# Substitutions in a minibinder against a Bacillaceae FeS cluster biogenesis domain-containing protein

Target, possibly a single domain of the protein: MKLRITDEAKKKLEDMKDQSRPIIRLYYDTEGCGCGVNGLPTIRFTDQILKTDNLVVNAEYKVIIDRQQATFFKPDMKLDFIKNSFRLSSPDGILNPIISPKDVKEGEAV

Starting minibinder, 82 residues: SNLTPDEELVEFFRLLIRFRRLALKGRTREVSQAEFALGVYLMPRAIENGHANDLARASYEFMDRKYGSYEGMADLRRYFNQ

A model of the two together, with the target as the first chain:
Amino acid sequence: MKLRITDEAKKKLEDMKDQSRPIIRLYYDTEGCGCGVNGLPTIRFTDQILKTDNLVVNAEYKVIIDRQQATFFKPDMKLDFIKNSFRLSSPDGILNPIISPKDVKEGEAV
Amino acid sequence: SNLTPDEELVEFFRLLIRFRRLALKGRTREVSQAEFALGVYLMPRAIENGHANDLARASYEFMDRKYGSYEGMADLRRYFNQ
């Protein structure tokens, strides 16, 4: 599994960087459905690596994912920043077109 | 009527987030029939324009479970059962 981060997304990530939470987690957000099977793929800043986490390939950032959530993502993904929101996509389509910077910084990661 | 395919995808996703958050809070009745009908109209268009297959199926199942009595669900059931 790999994540390509565009120059636009990198600029925004560096601008909002929190030194206490330096890791990027690919996160399957189940808030709003309450069932765990109907989530939204997104990202979060975190300071925690759990035994259930796998590494996601990226040259510049430490990127992790819970291995049980990996099935909701794609093997090859892109993170871009477009019109004040992050966009997560794969060759098969857009996974999440509008990830808010606030949710990345302040959202629950575990 | 004047939204680009990308703007329709974004608008659909914003409605989906709202529907999901209100359902978690037990406040589904705050979604009007007009708002729900817009989500129903935009879902097939967002799927076809965004190529978002996995999100589409999860969204349909969620909406059928939480908003199954809304008038627009019959149109979505027809769309997904073809």

The site is mostly loops and strands. Binder helix 1 lays Leu9, Val10, Phe13 and Arg14 over a largely nonpolar patch formed by target Leu40, Ile94, Asn96, Pro97 and Ile98. Binder Arg20, Leu24 and Phe62 meet the target stretch from Glu31 to Leu40, while binder Gly50 makes a backbone hydrogen bond with target Ile94. Salt bridges join binder Asp6, Arg21 and Asp54 to target Arg87, Asp103 and Lys74, respectively.

All structures and outcomes here come from prediction, with nothing measured. Each trial modifies the best design so far, called the parent.

## Trial 1: R14Y

R14Y scores below the parent. Binder Arg14, in helix 1, rests against target Ile98, and with tyrosine the complex has no dependable predicted arrangement. A rigid ring may fit here less easily than arginine's flexible chain.

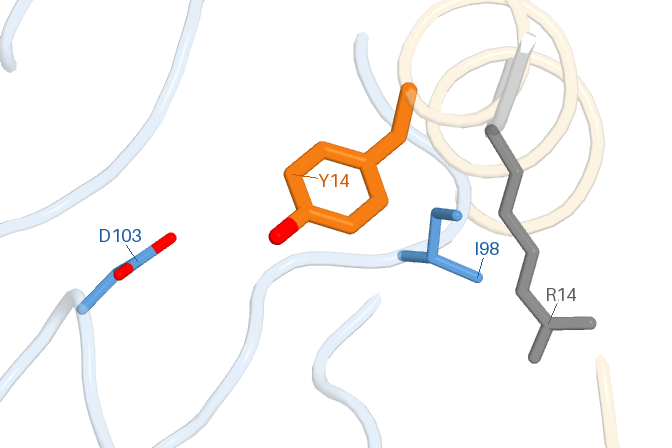
R14Y overlaid on the parent's pose, with the old side chain gray, the new one orange, and target Ile98 and Asp103 blue. Each close-up shows one of several predicted models, with close polar atoms joined by dashes; the text follows the consensus of the predictions, so the two can differ.

## Trial 2: D6S

With D6S, the design scores far below the parent. Asp6 in binder helix 1 forms the salt bridge to target Arg87, which a short, neutral serine cannot reproduce. The variant's placement becomes uncertain, suggesting that this charge pair helps locate the helix.

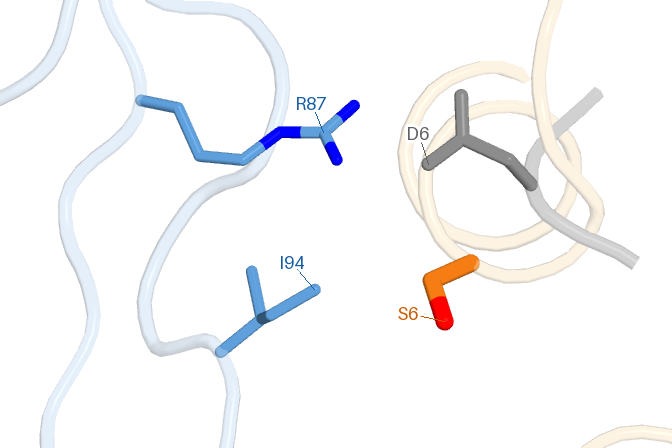
D6S overlaid on the parent's pose, beside target Arg87 and Ile94.

## Trial 3: A58R

A58R scores far below the parent, which is still the starting design. Ala58 in binder helix 3 only grazes target Asn38, and the arginine variant cannot be placed reliably. There is probably too little room beside the target loop for a long, charged side chain.

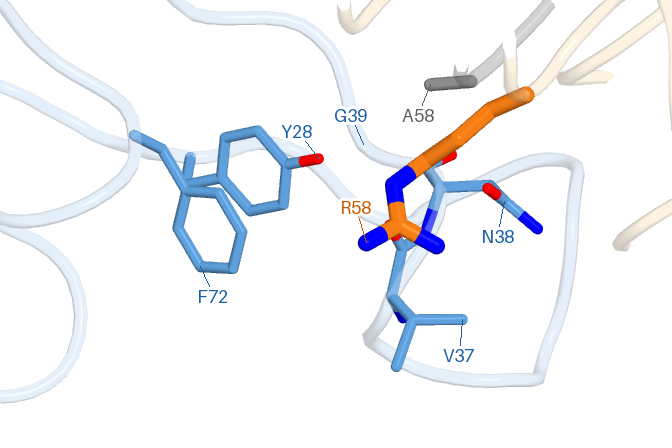
A58R overlaid on the parent's pose, near target Tyr28, Val37, Asn38, Gly39 and Phe72.

## Trial 4: N53P and R65A

Together, N53P and R65A score above the parent, and both are carried forward. In binder helix 3, Asn53 has no lasting target contact, whereas Pro53 brushes target Asp92 and Gly93. Ala65 gives up the arginine's light contact with target Cys35 and Asn38.

Elsewhere, binder Ala52 and Leu55 settle against target Ile94 and Pro97, respectively, and binder Arg21 loses its salt bridge. Proline may steady the start of the helix, but neither substitution can be credited alone.

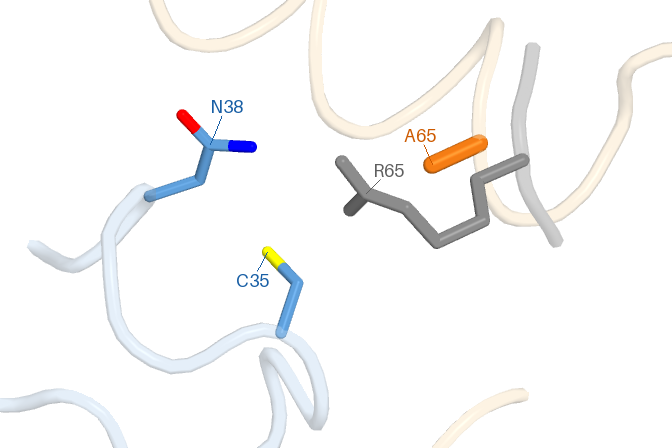
R65A beside target Cys35 and Asn38.

## Trial 5: D6S and F13Y

The pair D6S and F13Y scores below the parent. The binder adopts a different pose, in which Ser6 has no consistent partner to replace target Arg87. Binder Phe13 lies on target Leu40, Asn96, Pro97 and Ile98, but Tyr13 meets target Gln68 and Phe72 instead. This trial cannot say which substitution drives the move.

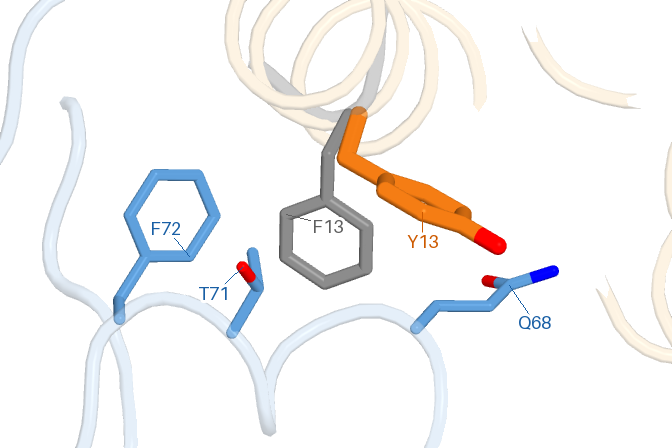
F13Y near target Gln68, Thr71 and Phe72, with the parent binder overlaid on the new pose.

## Trial 6: L9Y

The L9Y variant scores below the parent. Leu9 in binder helix 1 nestles against target Ile94 and Pro97, and tyrosine leaves the binding mode unresolved. Its larger ring and polar hydroxyl seem poorly suited to this nonpolar spot.

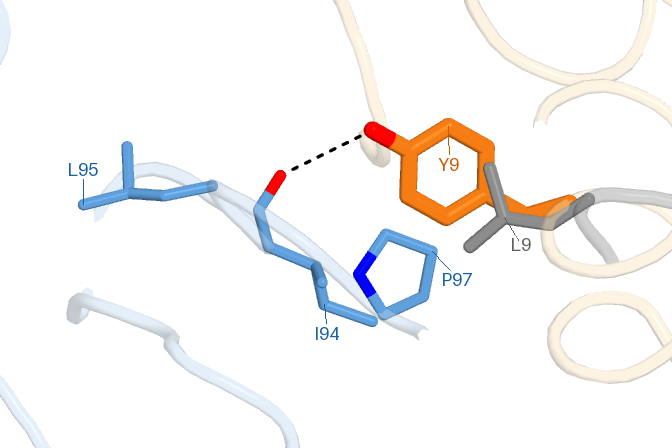
L9Y with target Ile94, Leu95 and Pro97.

## Trial 7: F13I

F13I scores far below the parent. The binder's phenyl ring spans target Leu40 and the Asn96 to Ile98 segment, and no trustworthy arrangement emerges without it. Isoleucine is also hydrophobic, so the missing feature is probably the ring's reach and flat face.

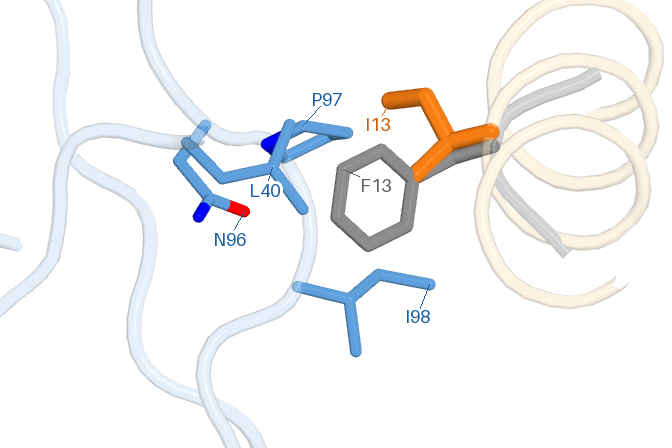
F13I overlaid on the parent's pose, against target Leu40, Asn96, Pro97 and Ile98.

## Trial 8: P53Y

P53Y gives a design that scores below the parent. Binder Pro53 skims target Asp92 and Gly93, while tyrosine finds no stable contact. Binder Ala52 and Leu55 lose their packing, and the backbone hydrogen bond to target Ile94 shifts from binder His51 to Gly50. New contacts from binder Asp6 to target Lys83 and binder Arg14 to target Ile98 do not compensate. Proline plausibly matters through the local backbone shape.

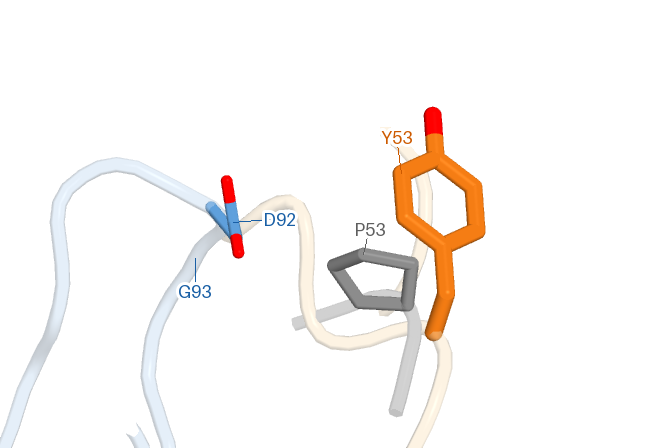
P53Y next to target Asp92 and Gly93.

## Trial 9: E61R

The charge reversal E61R scores below the parent. Glu61 in binder helix 3 lightly meets target Asn38, and arginine is similarly peripheral at target Val37 and Asn38. Binder Ala52 loses its packing against target Ile94, yet binder Arg14 and Arg21 regain their starting contacts. These mixed changes do not explain the result.

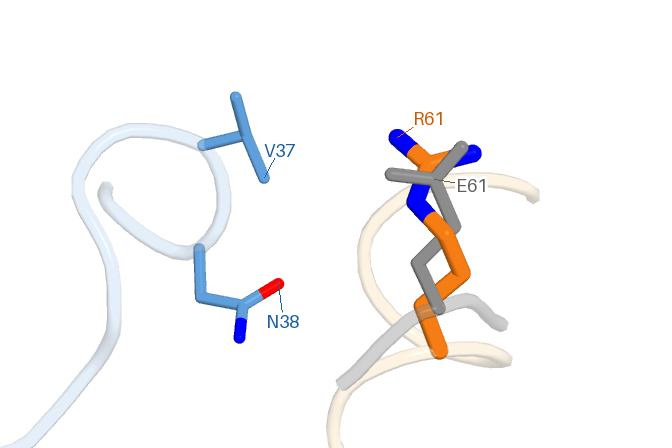
E61R beside target Val37 and Asn38.

## Trial 10: F62L

With F62L, the binder scores far below the parent. Phe62 in binder helix 3 leans on target Cys33, whereas the leucine variant has no well-defined position on the target. A broad aromatic face may be needed to support this glycine-rich target loop.

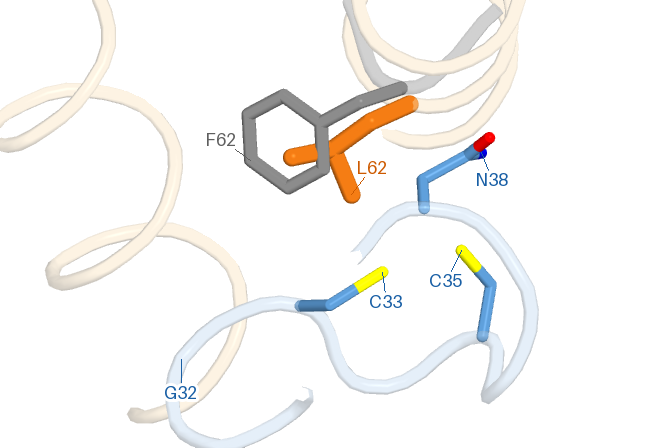
F62L overlaid on the parent's pose, with target Gly32, Cys33, Cys35 and Asn38.

## Trial 11: D6R

D6R scores far below the parent. It turns the binder's acidic partner for target Arg87 into a like charge, and the predicted placement becomes unreliable. Repulsion may contribute, but neutral serine also fares badly, so the lost salt bridge is the likelier common cause.

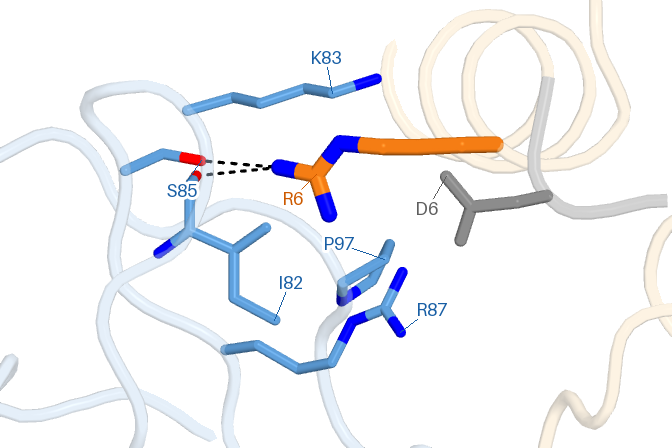
D6R near target Lys83, Ser85, Arg87 and Pro97.

## Trial 12: H51M

H51M scores far above the parent and is carried forward. His51, in the binder loop before helix 3, shares a backbone hydrogen bond with target Ile94, while Met51 makes only glancing contact there.

Binder Val10, Phe13 and Ile17 gain packing against target Pro97, Leu95 and Ile98, respectively. Binder Phe13 leaves target Leu40, and binder Ala52 and Leu55 lose their packing against target Ile94 and Pro97. Methionine's own contact does not account for so large a gain; it may let helix 1 sit better on the nonpolar patch.

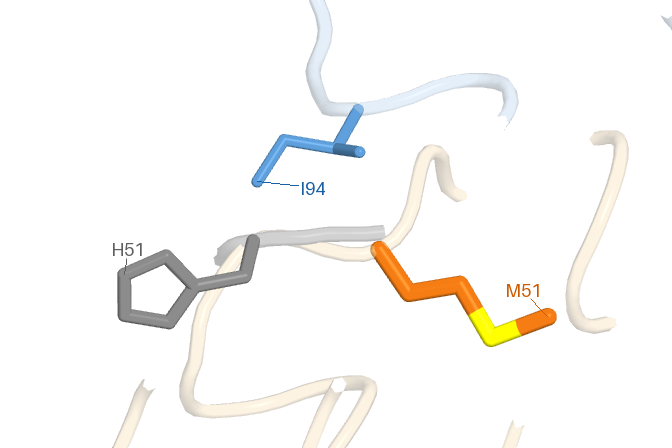
H51M beside target Ile94.

## Trial 13: F13L

Against the new parent, F13L scores far below. Binder Phe13 now covers target Leu95 through Ile98, and leucine yields no convincing complex. As with isoleucine, a smaller aliphatic group appears unable to stand in for the ring.

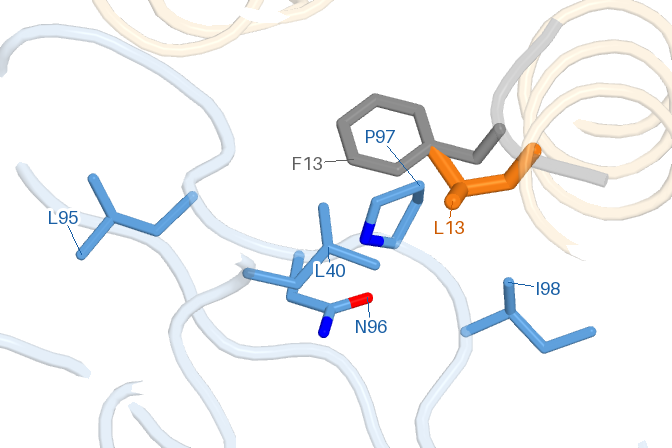
F13L with target Leu40 and Leu95 through Ile98.

## Trial 14: F13Y

On its own, F13Y scores below the parent. Binder Tyr13 keeps the ring's contacts with target Leu95 through Ile98 and adds hydrogen bonds to the backbone of target Ile94 and Leu95. Those bonds may not repay the cost of stripping water from the hydroxyl. The drop is smaller than with leucine or isoleucine, consistent with a preference for an aromatic shape.

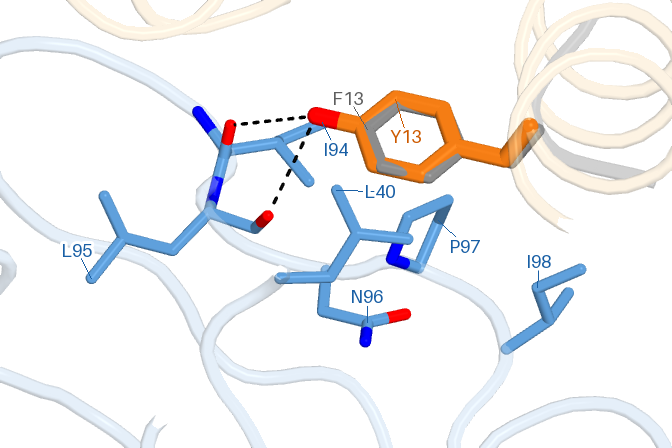
F13Y with target Leu40 and Ile94 through Ile98.

## Trial 15: L9M

L9M scores below the parent. Binder Leu9 contacts both target Ile94 and Pro97, but methionine retains only Ile94. Taken with L9Y, this suggests that leucine's compact, branched tip fits here better than a longer chain or a ring.

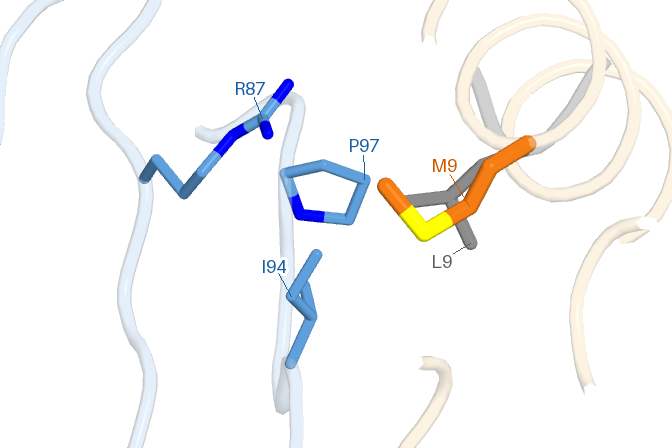
L9M near target Arg87, Ile94 and Pro97.

## Trial 16: L24A

The L24A variant scores above the parent and replaces it. In binder helix 1, alanine keeps leucine's contact with target Glu31, and binder Ala23 and Phe62 now reach target Gly32. Binder Leu55 also gains target Leu40. Binder Arg20 loses a hydrogen bond to the backbone of target Asp29, and binder Phe62 parts from target Asn38. The smaller side chain may allow the target loop to come closer.

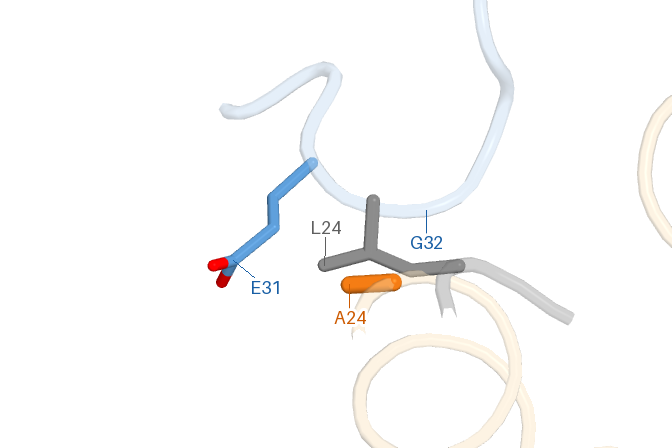
L24A beside target Glu31 and Gly32.

## Trial 17: R20Q

R20Q scores below the parent. Arg20 in binder helix 1 donates a hydrogen bond to the backbone of target Asn38 and lies against Gly39. Glutamine touches both residues but lacks that bond. Binder Ala23 and Phe62 also lose target Gly32, although Phe62 regains target Asn38. Arginine's long reach to the backbone probably helps hold this loop.

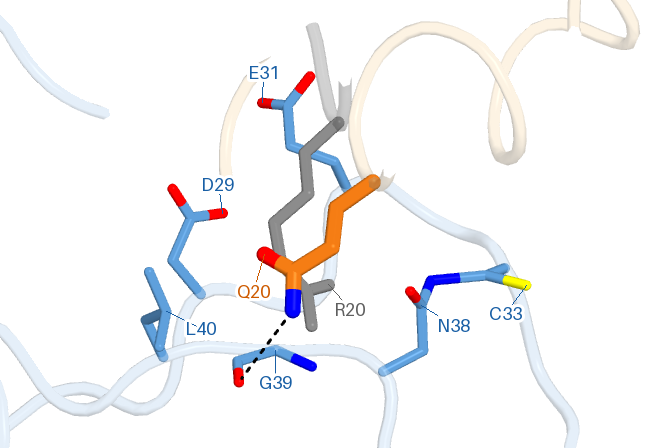
R20Q among target Asp29, Glu31, Cys33, Asn38, Gly39 and Leu40.

## Trial 18: L55V

With L55V, the design scores above the parent, and the substitution is kept. Leu55 in binder helix 3 contacts target Leu40, Pro41 and Leu95, of which valine retains Pro41 and Leu95. Binder Ala52 and Ala58 gain packing against target Leu95 and Asn38, respectively, while binder Arg14 leaves target Ile98. A shorter hydrophobic side chain may let helix 3 sit more snugly.

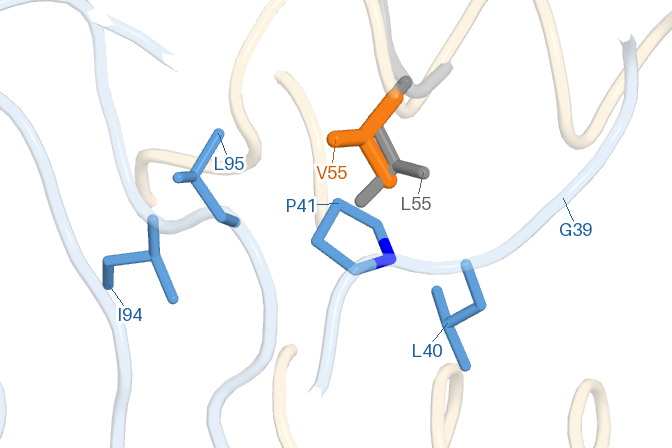
L55V with target Gly39, Leu40, Pro41, Ile94 and Leu95.

## The resulting design

The best design overall carries H51M, N53P, L55V, R65A and L24A. It scores far above the start, and its interface is predicted with confidence.

Final sequence: SNLTPDEELVEFFRLLIRFRRLAAKGRTREVSQAEFALGVYLMPRAIENGMAPDVARASYEFMDAKYGSYEGMADLRRYFNQ

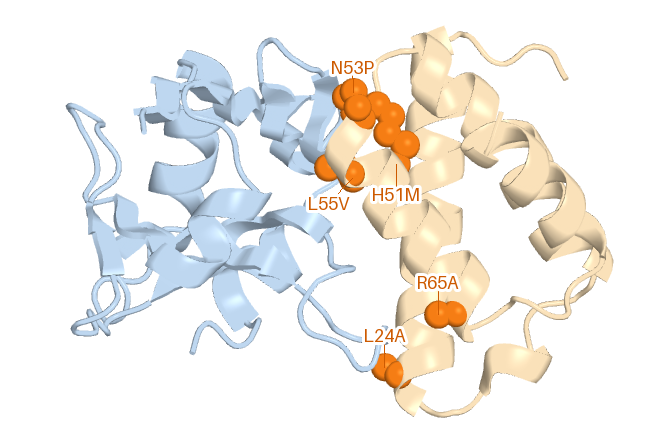
The whole final complex, with the target pale blue, the binder pale orange and side chains that differ from the start as orange spheres.

## What this target wants from a binder

The predictions favor closely fitted nonpolar side chains over target Leu40 and Ile94 through Ile98. Binder position 13 does best with phenylalanine and position 9 with leucine, flanked by Val10 and Ile17. Nearby, an acidic residue at binder position 6 is favored opposite target Arg87.

Along the target loop from Glu31 to Gly39, the models prefer binder Arg20 for hydrogen bonds to the backbone, aromatic Phe62 against target Cys33, and small alanines at binder positions 24 and 58. Around the start of binder helix 3, they favor Met51, Pro53 and Val55. These probably help position their neighbors, including binder Gly50 and Ala52, whose backbones hydrogen-bond with target Ile94.

Predicted binding suffers when the binder loses the negative charge at 6, the ring at 13 or 62, or the arginine at 20. Tyrosine at binder positions 9, 13, 14 and 53 is also disfavored, as is arginine at 58 and 61.